Client: The target is a DUF1488 family protein from Alphaproteobacteria: MHDDAPNIVYSGESQSFVVDGYRFDIQIYRGEDEAEWLLEVVDSAGASHVWEDRFRSDKDARHAALNALEDVGAEAFMRGDEQGDVVPFHK

The starting design is a 94-residue minibinder: KIYIFDFNGVKNAVDAVEKAEQVVKLARKYIRRLLSSPKIQRIFINAAEEALRELIRRVLKDPKKYKKDLKLFRMKMVDVLKGASKVAEALAAQ

Here is the predicted structure of the unmutated complex.
């Protein structure tokens, strides 16, 4: 049992895009044995914004990320000013 | 709810462990603020600390895979934080 780490499966719905001149990287992934997708958005400053709830549909995860960015704009998203509850784990 | 992690500047396995240690320190603080029962706090704090121990164990076995290991750590931490948050919500609704 030298490597007991699960493989990570990335969805083809993962993508990079630009909002208000800032680049965002939507990463949608799961452990190989899991049924639901974790949604992570890496912003232009390198911070990872990770949704607490998993998504059954990778397409729904992608739409959630795009909708959040469209709803508040890039700068507000990066500040964490919107999206309901935001909990920062950084210095 | 969205958790924000800053792993900017992680260039190797040592950086990955250092950032994960910082995350667990903040997670302990968050869990203690979120829950009032020391027994319940200990359950979630233990889970967060176990996520860090697993990261360290994996990095020691194969430091080149630190990026994958850090993603697995993040996945586990979100699960731990979600659990603590859901218990806190249930207690607040009483």
């Amino acid at each position: 049992m030298h490597d007991d780490a699960p493989n990570i499966v990335y969805s083809g719905e993962s993508q990079s895009f630009v909002v208000d001149g800032y680049r965002f990287d939507i990463q949608i992934y799961r452990g190989e044995d899991e049924a639901e997708w974790l949604l992570e958005v890496v912003d232009s400053a390198g911070a990872s914004h990770v949704w607490e709830d998993r998504f059954r549909s990778d397409k729904d995860a992608r739409h959630a990320a795009l909708n959040a960015l469209e709803d508040v704009g890039a700068e507000a998203f990066m500040r964490g000013d919107e999206q309901g509850d935001v909990v920062p784990f950084h210095k | 709810k969205i958790y924000i992690f800053d792993f900017n500047g992680v260039k190797n396995a040592v950086d990955a462990v250092e950032k994960a240690e910082q995350v667990v320190k903040l997670a302990r603080k968050y869990i203690r603020r979120l829950l009032s029962s020391p027994k319940i706090q200990r359950i979630f704090i233990n889970a967060a600390e176990e996520a860090l121990r697993e990261l360290i164990r994996r990095v020691l076995k194969d430091p080149k895979k630190y990026k994958k290991d850090l993603k697995l750590f993040r996945m586990k931490m979100v699960d731990v934080l979600k659990g603590a948050s859901k218990v806190a919500e249930a207690l607040a609704a009483q």

Where do they meet?

Consultant: The binder's first strand pairs with target Ser48 to Glu52 on one side and target Asp85 to Phe89 on the other. Its third helix lies across the target's sheet, around Tyr29, Glu40 and Val50. Every structure and binding verdict here comes from prediction, not measurement. Residues are the binder's unless I call them the target's, and each design is compared with the baseline, the best so far.

Client: Evaluate Phe5 to His: better binder, worse, or equivalent?

Consultant: Worse, by prediction. His5 keeps the strand's backbone hydrogen bond with target Ser48 but loses the packing against target Val50 and Phe89. A polar ring probably suits these hydrophobic neighbours less well.

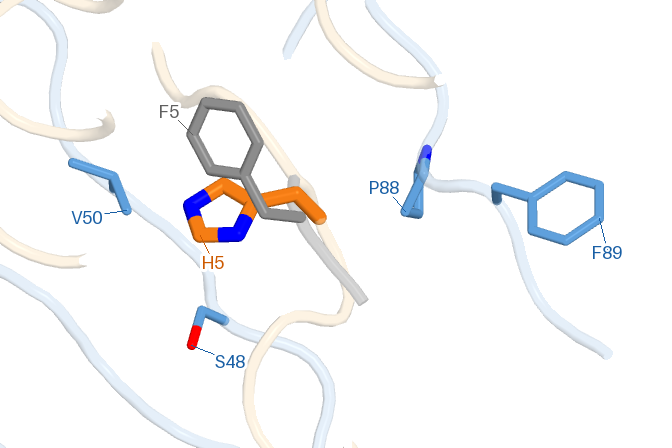
Phe5 (gray) to His (orange), with target Ser48, Val50, Pro88 and Phe89 in blue. Here and below, any dashes link polar atoms that lie close in one sampled model; the discussion ignores those that don't recur across predictions.

Client: How does binding shift, if at all, with Ile4 to Met, Ala27 to Leu, Val78 to Leu and Lys86 to Arg?

Consultant: Predicted binding shifts sharply downward. Position 4 loses its backbone bonds with target Val87 and Phe89, while 78 and 86 in the third helix lose target Glu52. Disrupted strand pairing is a plausible cause, though no edit is isolated.

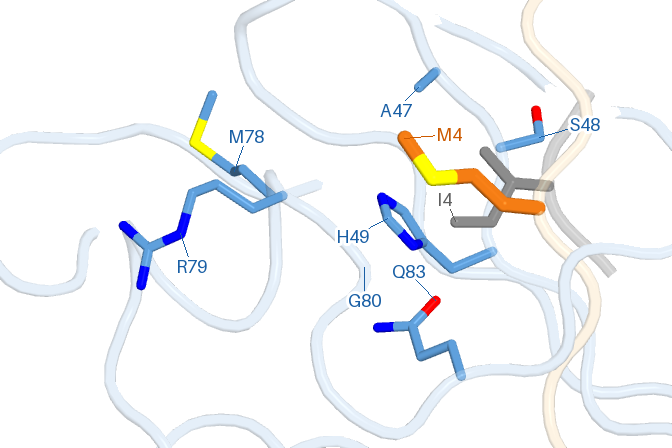
Ile4 to Met, with target Ala47, Ser48, His49 and Met78.

Client: Would Lys1 to Leu, Gln22 to Arg, Asp69 to Ser and Ser85 to Arg make it hold the target more firmly?

Consultant: No, about as firmly in the model. Arg85 gains a salt bridge with target Glu52, while position 1 loses target Asp85 and position 22 loses target Lys91. These may cancel out. The baseline stays.

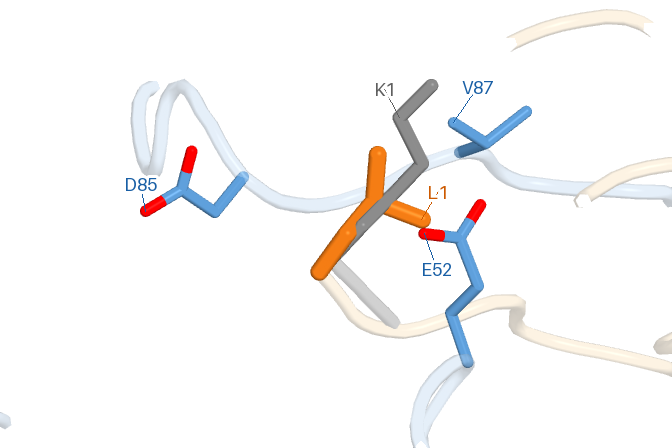
Lys1 to Leu, with target Glu52, Asp85 and Val87.

Client: Does Leu81 to Val strengthen binding?

Consultant: No, predicted binding gets weaker. Both side chains touch target Phe89 from the third helix, so the contacts don't explain it. The shorter valine may fit less snugly, and it generally favors helices less.

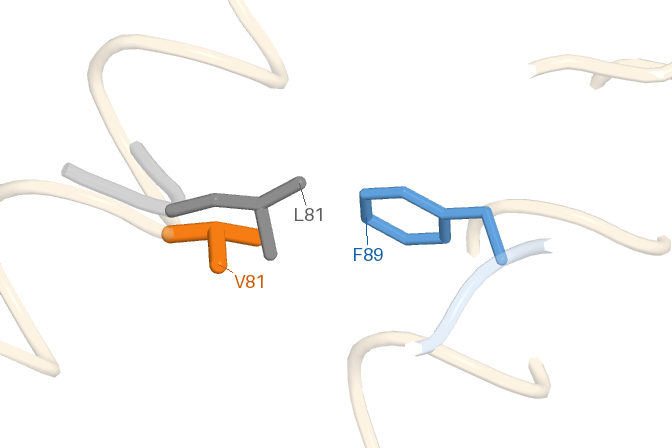
Leu81 to Val, beside target Phe89.

Client: Is Lys71 to Arg better, worse, or equivalent?

Consultant: Equivalent, as computed, so it isn't kept. Either residue lies against target Ile8, Tyr10 and Tyr29, hydrogen-bonds to target Gln27 and pairs with target Glu40. Arginine adds a bond to target Tyr10, but lysine apparently serves this third-helix position just as well.

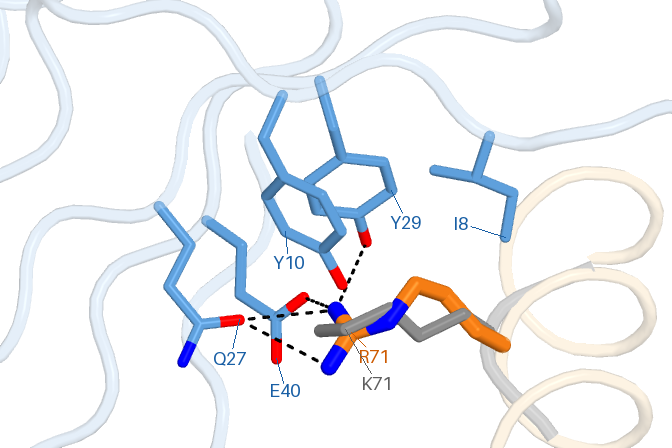
Lys71 to Arg, among target Ile8, Tyr10, Gln27, Tyr29 and Glu40.

Client: Is there any shift with Lys1 to Met, Ile4 to Lys, Ala27 to Leu and Arg42 to Lys?

Consultant: Modelled binding shifts downward. The backbone at position 4 now pairs with target Gly84 and Val86 instead of Val87 and Phe89, and Ile2 loses its backbone bonds. The target's tail seems to slip out of register, though I can't assign that to one edit.

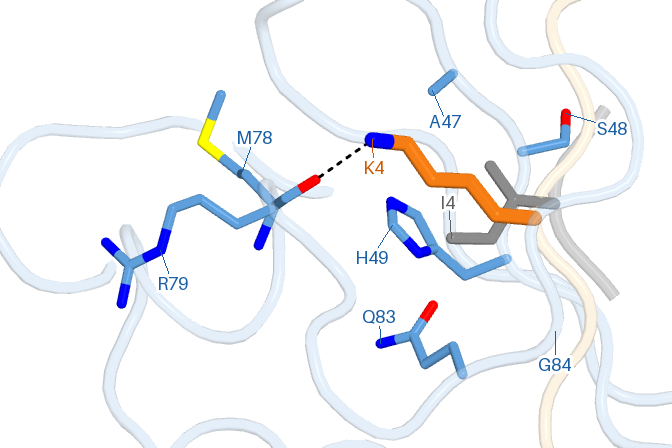
Ile4 to Lys, with target Ala47, His49, Met78 and Gly84.

Client: Would it hold more firmly with Ile2 to Gln, Tyr3 to Val, Ile4 to Leu and Arg74 to Ser?

Consultant: No, less firmly, the prediction says. Positions 2 and 4 stop pairing with the target's tail, Val3 keeps only its backbone bond with target Val50, and Ser74 gives up the salt bridge with target Glu40. Any of these losses could contribute.

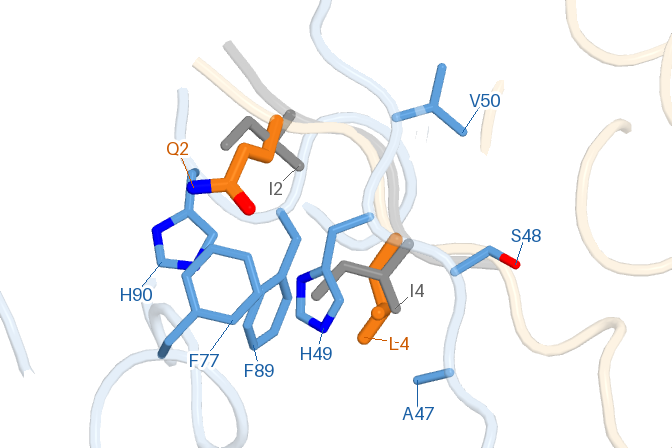
Ile2 to Gln and Ile4 to Leu, with target Ser48, His49, Val50 and Phe89.

Client: Does Phe7 to Leu strengthen binding?

Consultant: Yes, it strengthens predicted binding and becomes the baseline. Phe7, in the loop after the strand, only grazes target Gly46, and Leu7 has no consistent contact in this model. However, neighbouring Asn8 gains hydrogen bonds to the target's Ser48 and Gly46 backbone, so the smaller side chain may help indirectly by letting the loop settle.

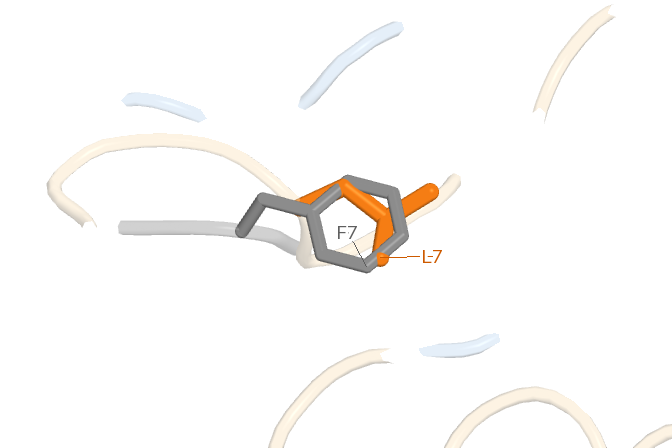
Phe7 to Leu, with no target residue near enough to draw.

Client: Evaluate Tyr3 to Glu, Met75 to Arg, Asp79 to Ser and Leu81 to Val together.

Consultant: A far worse binder by prediction, with no reliable placement from which to read new contacts. Glu3 may repel target Glu52, Arg75 may repel target Arg30, and Ser79 cannot keep the salt bridge with target Arg54. Val81 is also unfavorable alone.

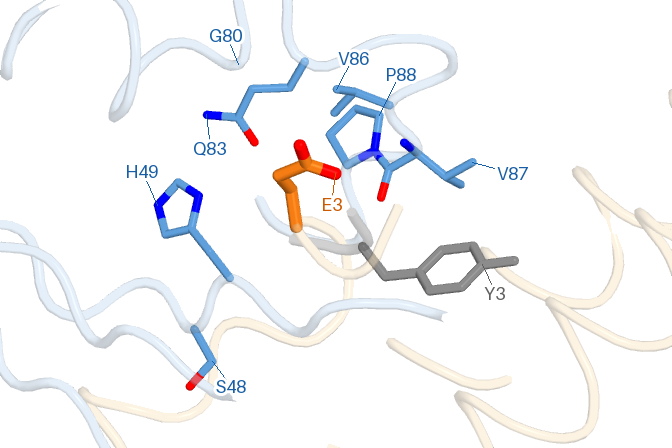
Tyr3 to Glu, laid onto the baseline's pose, with target Ser48, His49, Val86 and Val87.

Client: How does binding shift, if at all, with Lys1 to Arg, Val23 to Ile, Leu26 to Asp and Arg74 to Ile?

Consultant: It shifts upward in the model, and all four edits enter the baseline. Arg1 forms salt bridges with target Glu52 and Asp85, where lysine bridges only the latter. Ile74 trades polar contacts with target Glu40 and Ser48 for hydrophobic contact with target Val50. Positions 23 and 26, in the first helix, stay beside target Phe89. Arg1 and Ile74 are plausible contributors, but neither is tested alone.

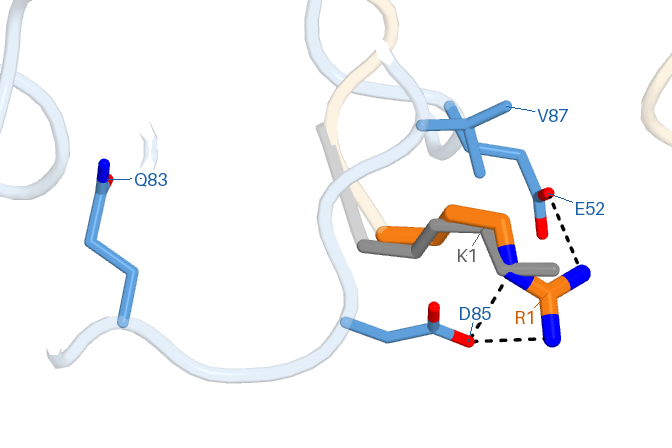
Lys1 to Arg, with target Glu52, Gln83, Asp85 and Val87.

Client: Would Lys71 to Asp give a firmer hold?

Consultant: No, the predicted hold is far weaker. Asp71 loses everything lysine has with target Ile8, Gln27, Tyr29 and Glu40. Since arginine is tolerated, this spot probably needs a long, positive side chain, and aspartate is short and shares the charge of target Glu40.

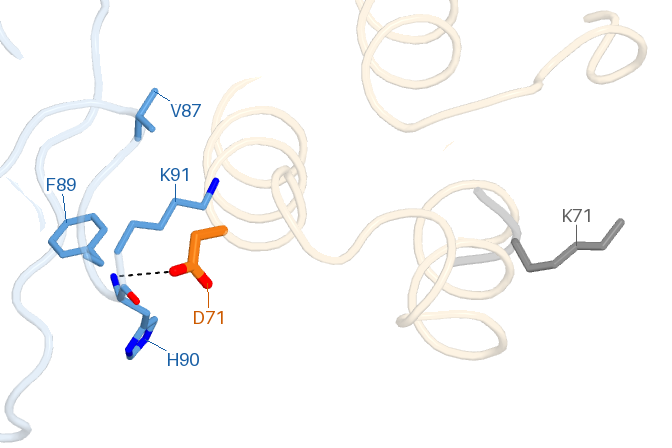
Lys71 to Asp, with the old binder laid onto the new pose and target Val87, Phe89, His90 and Lys91 drawn.

Client: Does Lys65 to Tyr strengthen binding?

Consultant: No, computed binding stays about the same, and Lys65 remains. This loop position loses its salt bridge with target Asp3, while Lys68 gains a hydrogen bond to target Asn7. Perhaps the bridge matters little, or the new bond compensates.

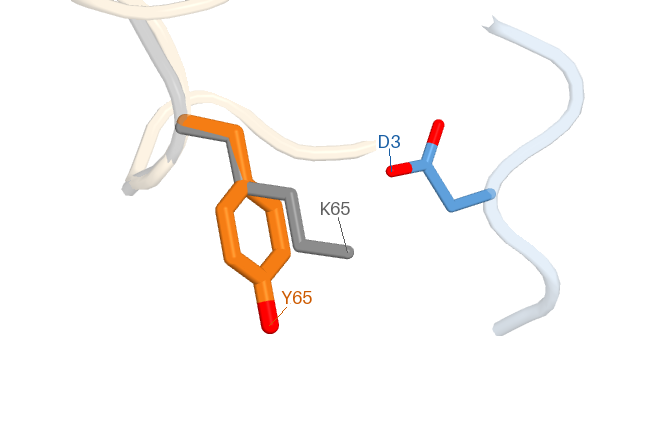
Lys65 to Tyr, with target Asp3.

Client: Evaluate Tyr3 to Phe: better, worse, or equivalent?

Consultant: Worse, as modelled. The ring still rests against target Glu52 and Val87 and also reaches target Phe89, but the hydrogen bond to target Glu52 disappears. Only the hydroxyl is removed, which suggests that this bond matters.

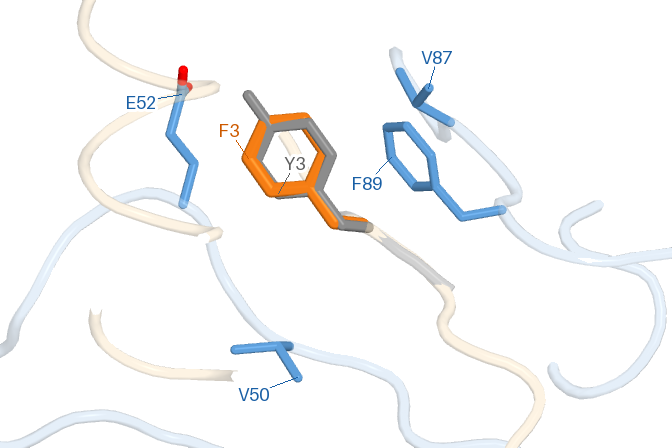
Tyr3 to Phe, with target Val50, Glu52, Val87 and Phe89.

Client: Does binding shift with Ile4 to Trp, Asp6 to Gln, Arg58 to Val and Ile74 to Phe?

Consultant: It is expected to fall steeply. Trp4 and Phe74 find new neighbours, but positions 2 and 4 lose their backbone bonds with the target's tail. Gln6 only brushes target His90, and Val58 loses target Ala5. Added bulk apparently cannot make up for those losses.

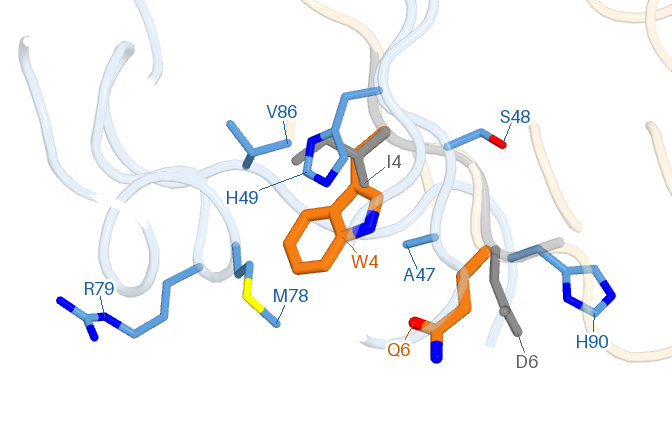
Ile4 to Trp and Asp6 to Gln, with target His49, Arg79, Val86 and His90.

Client: Would it grip more firmly with Arg1 to Ser, Gln22 to Glu, Ile74 to Lys and Lys86 to Glu?

Consultant: No, much less firmly, by prediction. Ser1 cannot form the salt bridges with target Glu52 and Asp85, and strand pairing frays at Ile2 and Ile4. Lys74 restores a bridge with target Glu40 but leaves target Val50. Each edit's share is unknown.

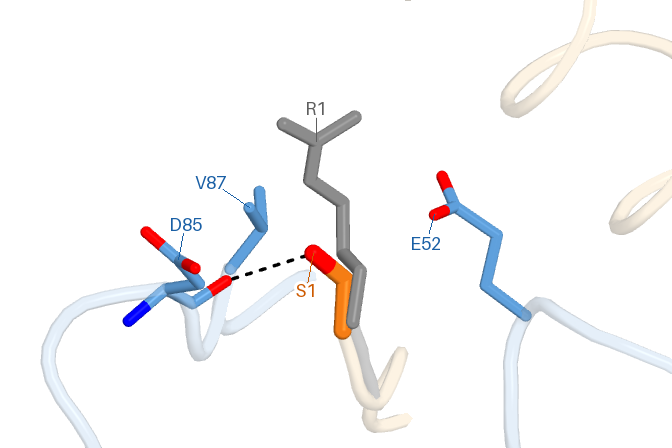
Arg1 to Ser, with target Glu52, Asp85 and Val87.

Client: Do Arg1 to Asn, Ala27 to Val, Arg58 to Met and Lys68 to Ile strengthen binding?

Consultant: No, modelled binding weakens. Asn1 offers target Glu52 and Asp85 hydrogen bonds in place of salt bridges, and Ile68 cannot bond to the backbone of target Pro6. These losses seem to outweigh Val27's closer contact with target Phe89.

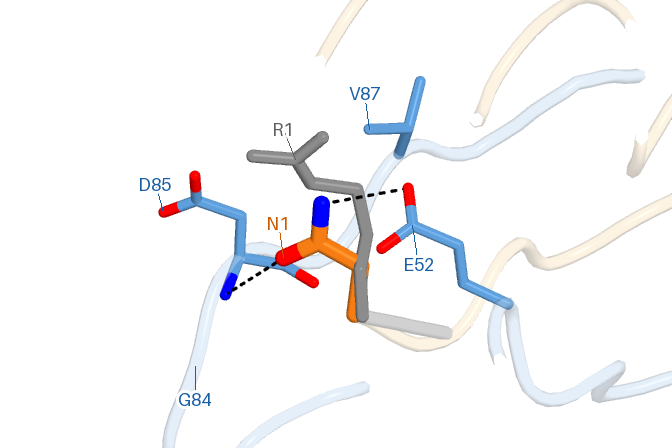
Arg1 to Asn, with target Glu52, Gly84, Asp85 and Val87.

Client: How would you rate Tyr3 to Gln, Asp6 to Leu, Leu72 to Phe and Lys82 to Arg?

Consultant: As a far worse predicted binder. Gln3 keeps the hydrogen bond to target Glu52 but loses target Val87, and Arg1's salt bridges vanish. Leu6 moves from target His90 to Phe89, Phe72 adds contacts, and Arg82 still pairs with target Asp53. The missing ring may matter, although other edits accompany it.

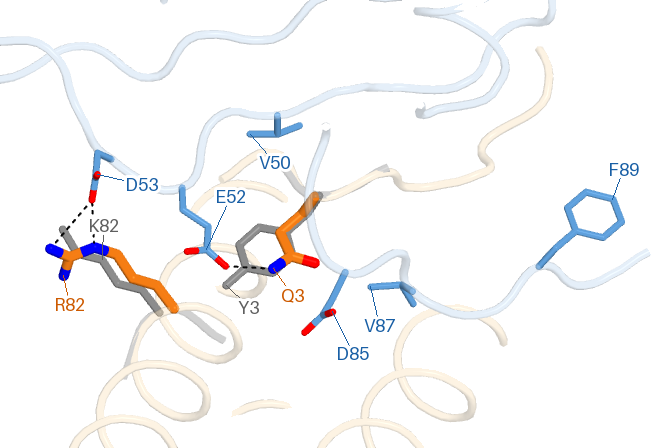
Tyr3 to Gln and Lys82 to Arg, with target Val50, Glu52, Asp53 and Val87.

Client: What shift, if any, comes with Tyr3 to Lys?

Consultant: A downward one in predicted binding. Lys3 loses the bonds with target Val50 and Glu52 and makes only glancing contacts. Despite its opposite charge, it forms no salt bridge with that glutamate, so tyrosine's shape probably counts too.

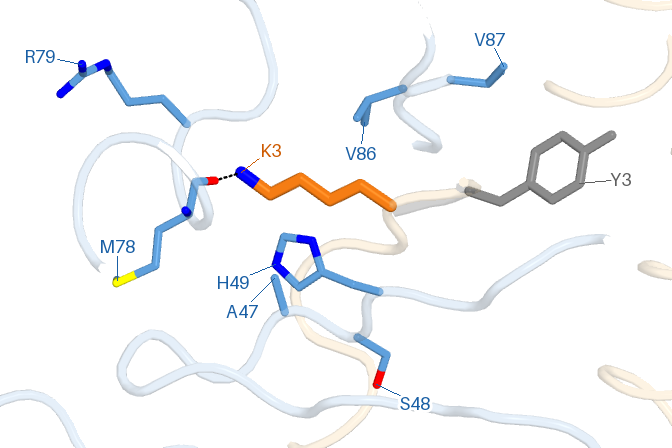
Tyr3 to Lys, with target Ser48, His49, Val86 and Val87.

Client: Would Asn8 to Asp hold the target more firmly?

Consultant: No, about as firmly in the model, so Asn8 stays. Asp8 keeps the backbone bond with target Gly46 and adds contact with target Ala45. This loop contact may depend mostly on the backbone.

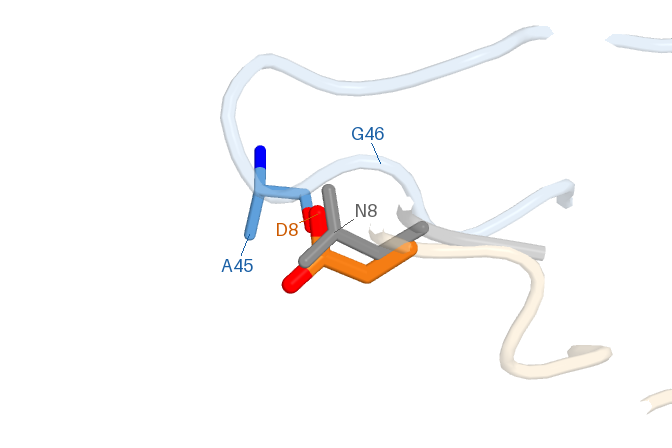
Asn8 to Asp, with target Ala45 and Gly46.

Client: Which design comes out best overall?

Consultant: The one carrying Lys1 to Arg, Phe7 to Leu, Val23 to Ile, Leu26 to Asp and Arg74 to Ile. It is predicted to bind far better than the start, with a confidently modelled interface.

Its sequence is: RIYIFDLNGVKNAVDAVEKAEQIVKDARKYIRRLLSSPKIQRIFINAAEEALRELIRRVLKDPKKYKKDLKLFIMKMVDVLKGASKVAEALAAQ

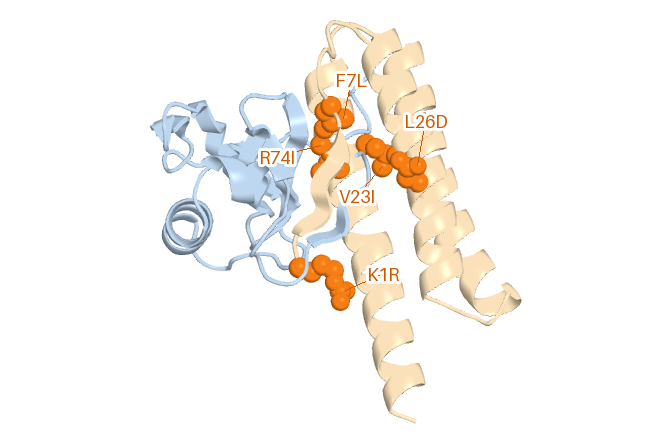
The final complex, with the target pale blue, the binder pale orange and side chains that differ from the start as orange spheres.

Client: What does this target want from a binder?

Consultant: The predictions favor a strand paired on both edges, with the target's Ser48 to Glu52 stretch and with its tail. They favor tyrosine at 3, offering a ring to target Val87 and a hydroxyl to target Glu52, and hydrophobic phenylalanine at 5 against target Val50 and Phe89. Arginine at 1, between target Glu52 and Asp85, and strand-forming isoleucines at 2 and 4 also look preferred, though that evidence comes from combined edits. In the following loop, leucine at 7 is favored over phenylalanine.

On the third helix, they favor lysine or arginine at 71 to reach target Glu40, leucine at 81 against target Phe89, and possibly isoleucine at 74 against target Val50. They argue against aspartate at 71, valine at 81, histidine at 5, replacing Tyr3, and edits that gain side-chain contacts at the cost of backbone pairing with the target's tail.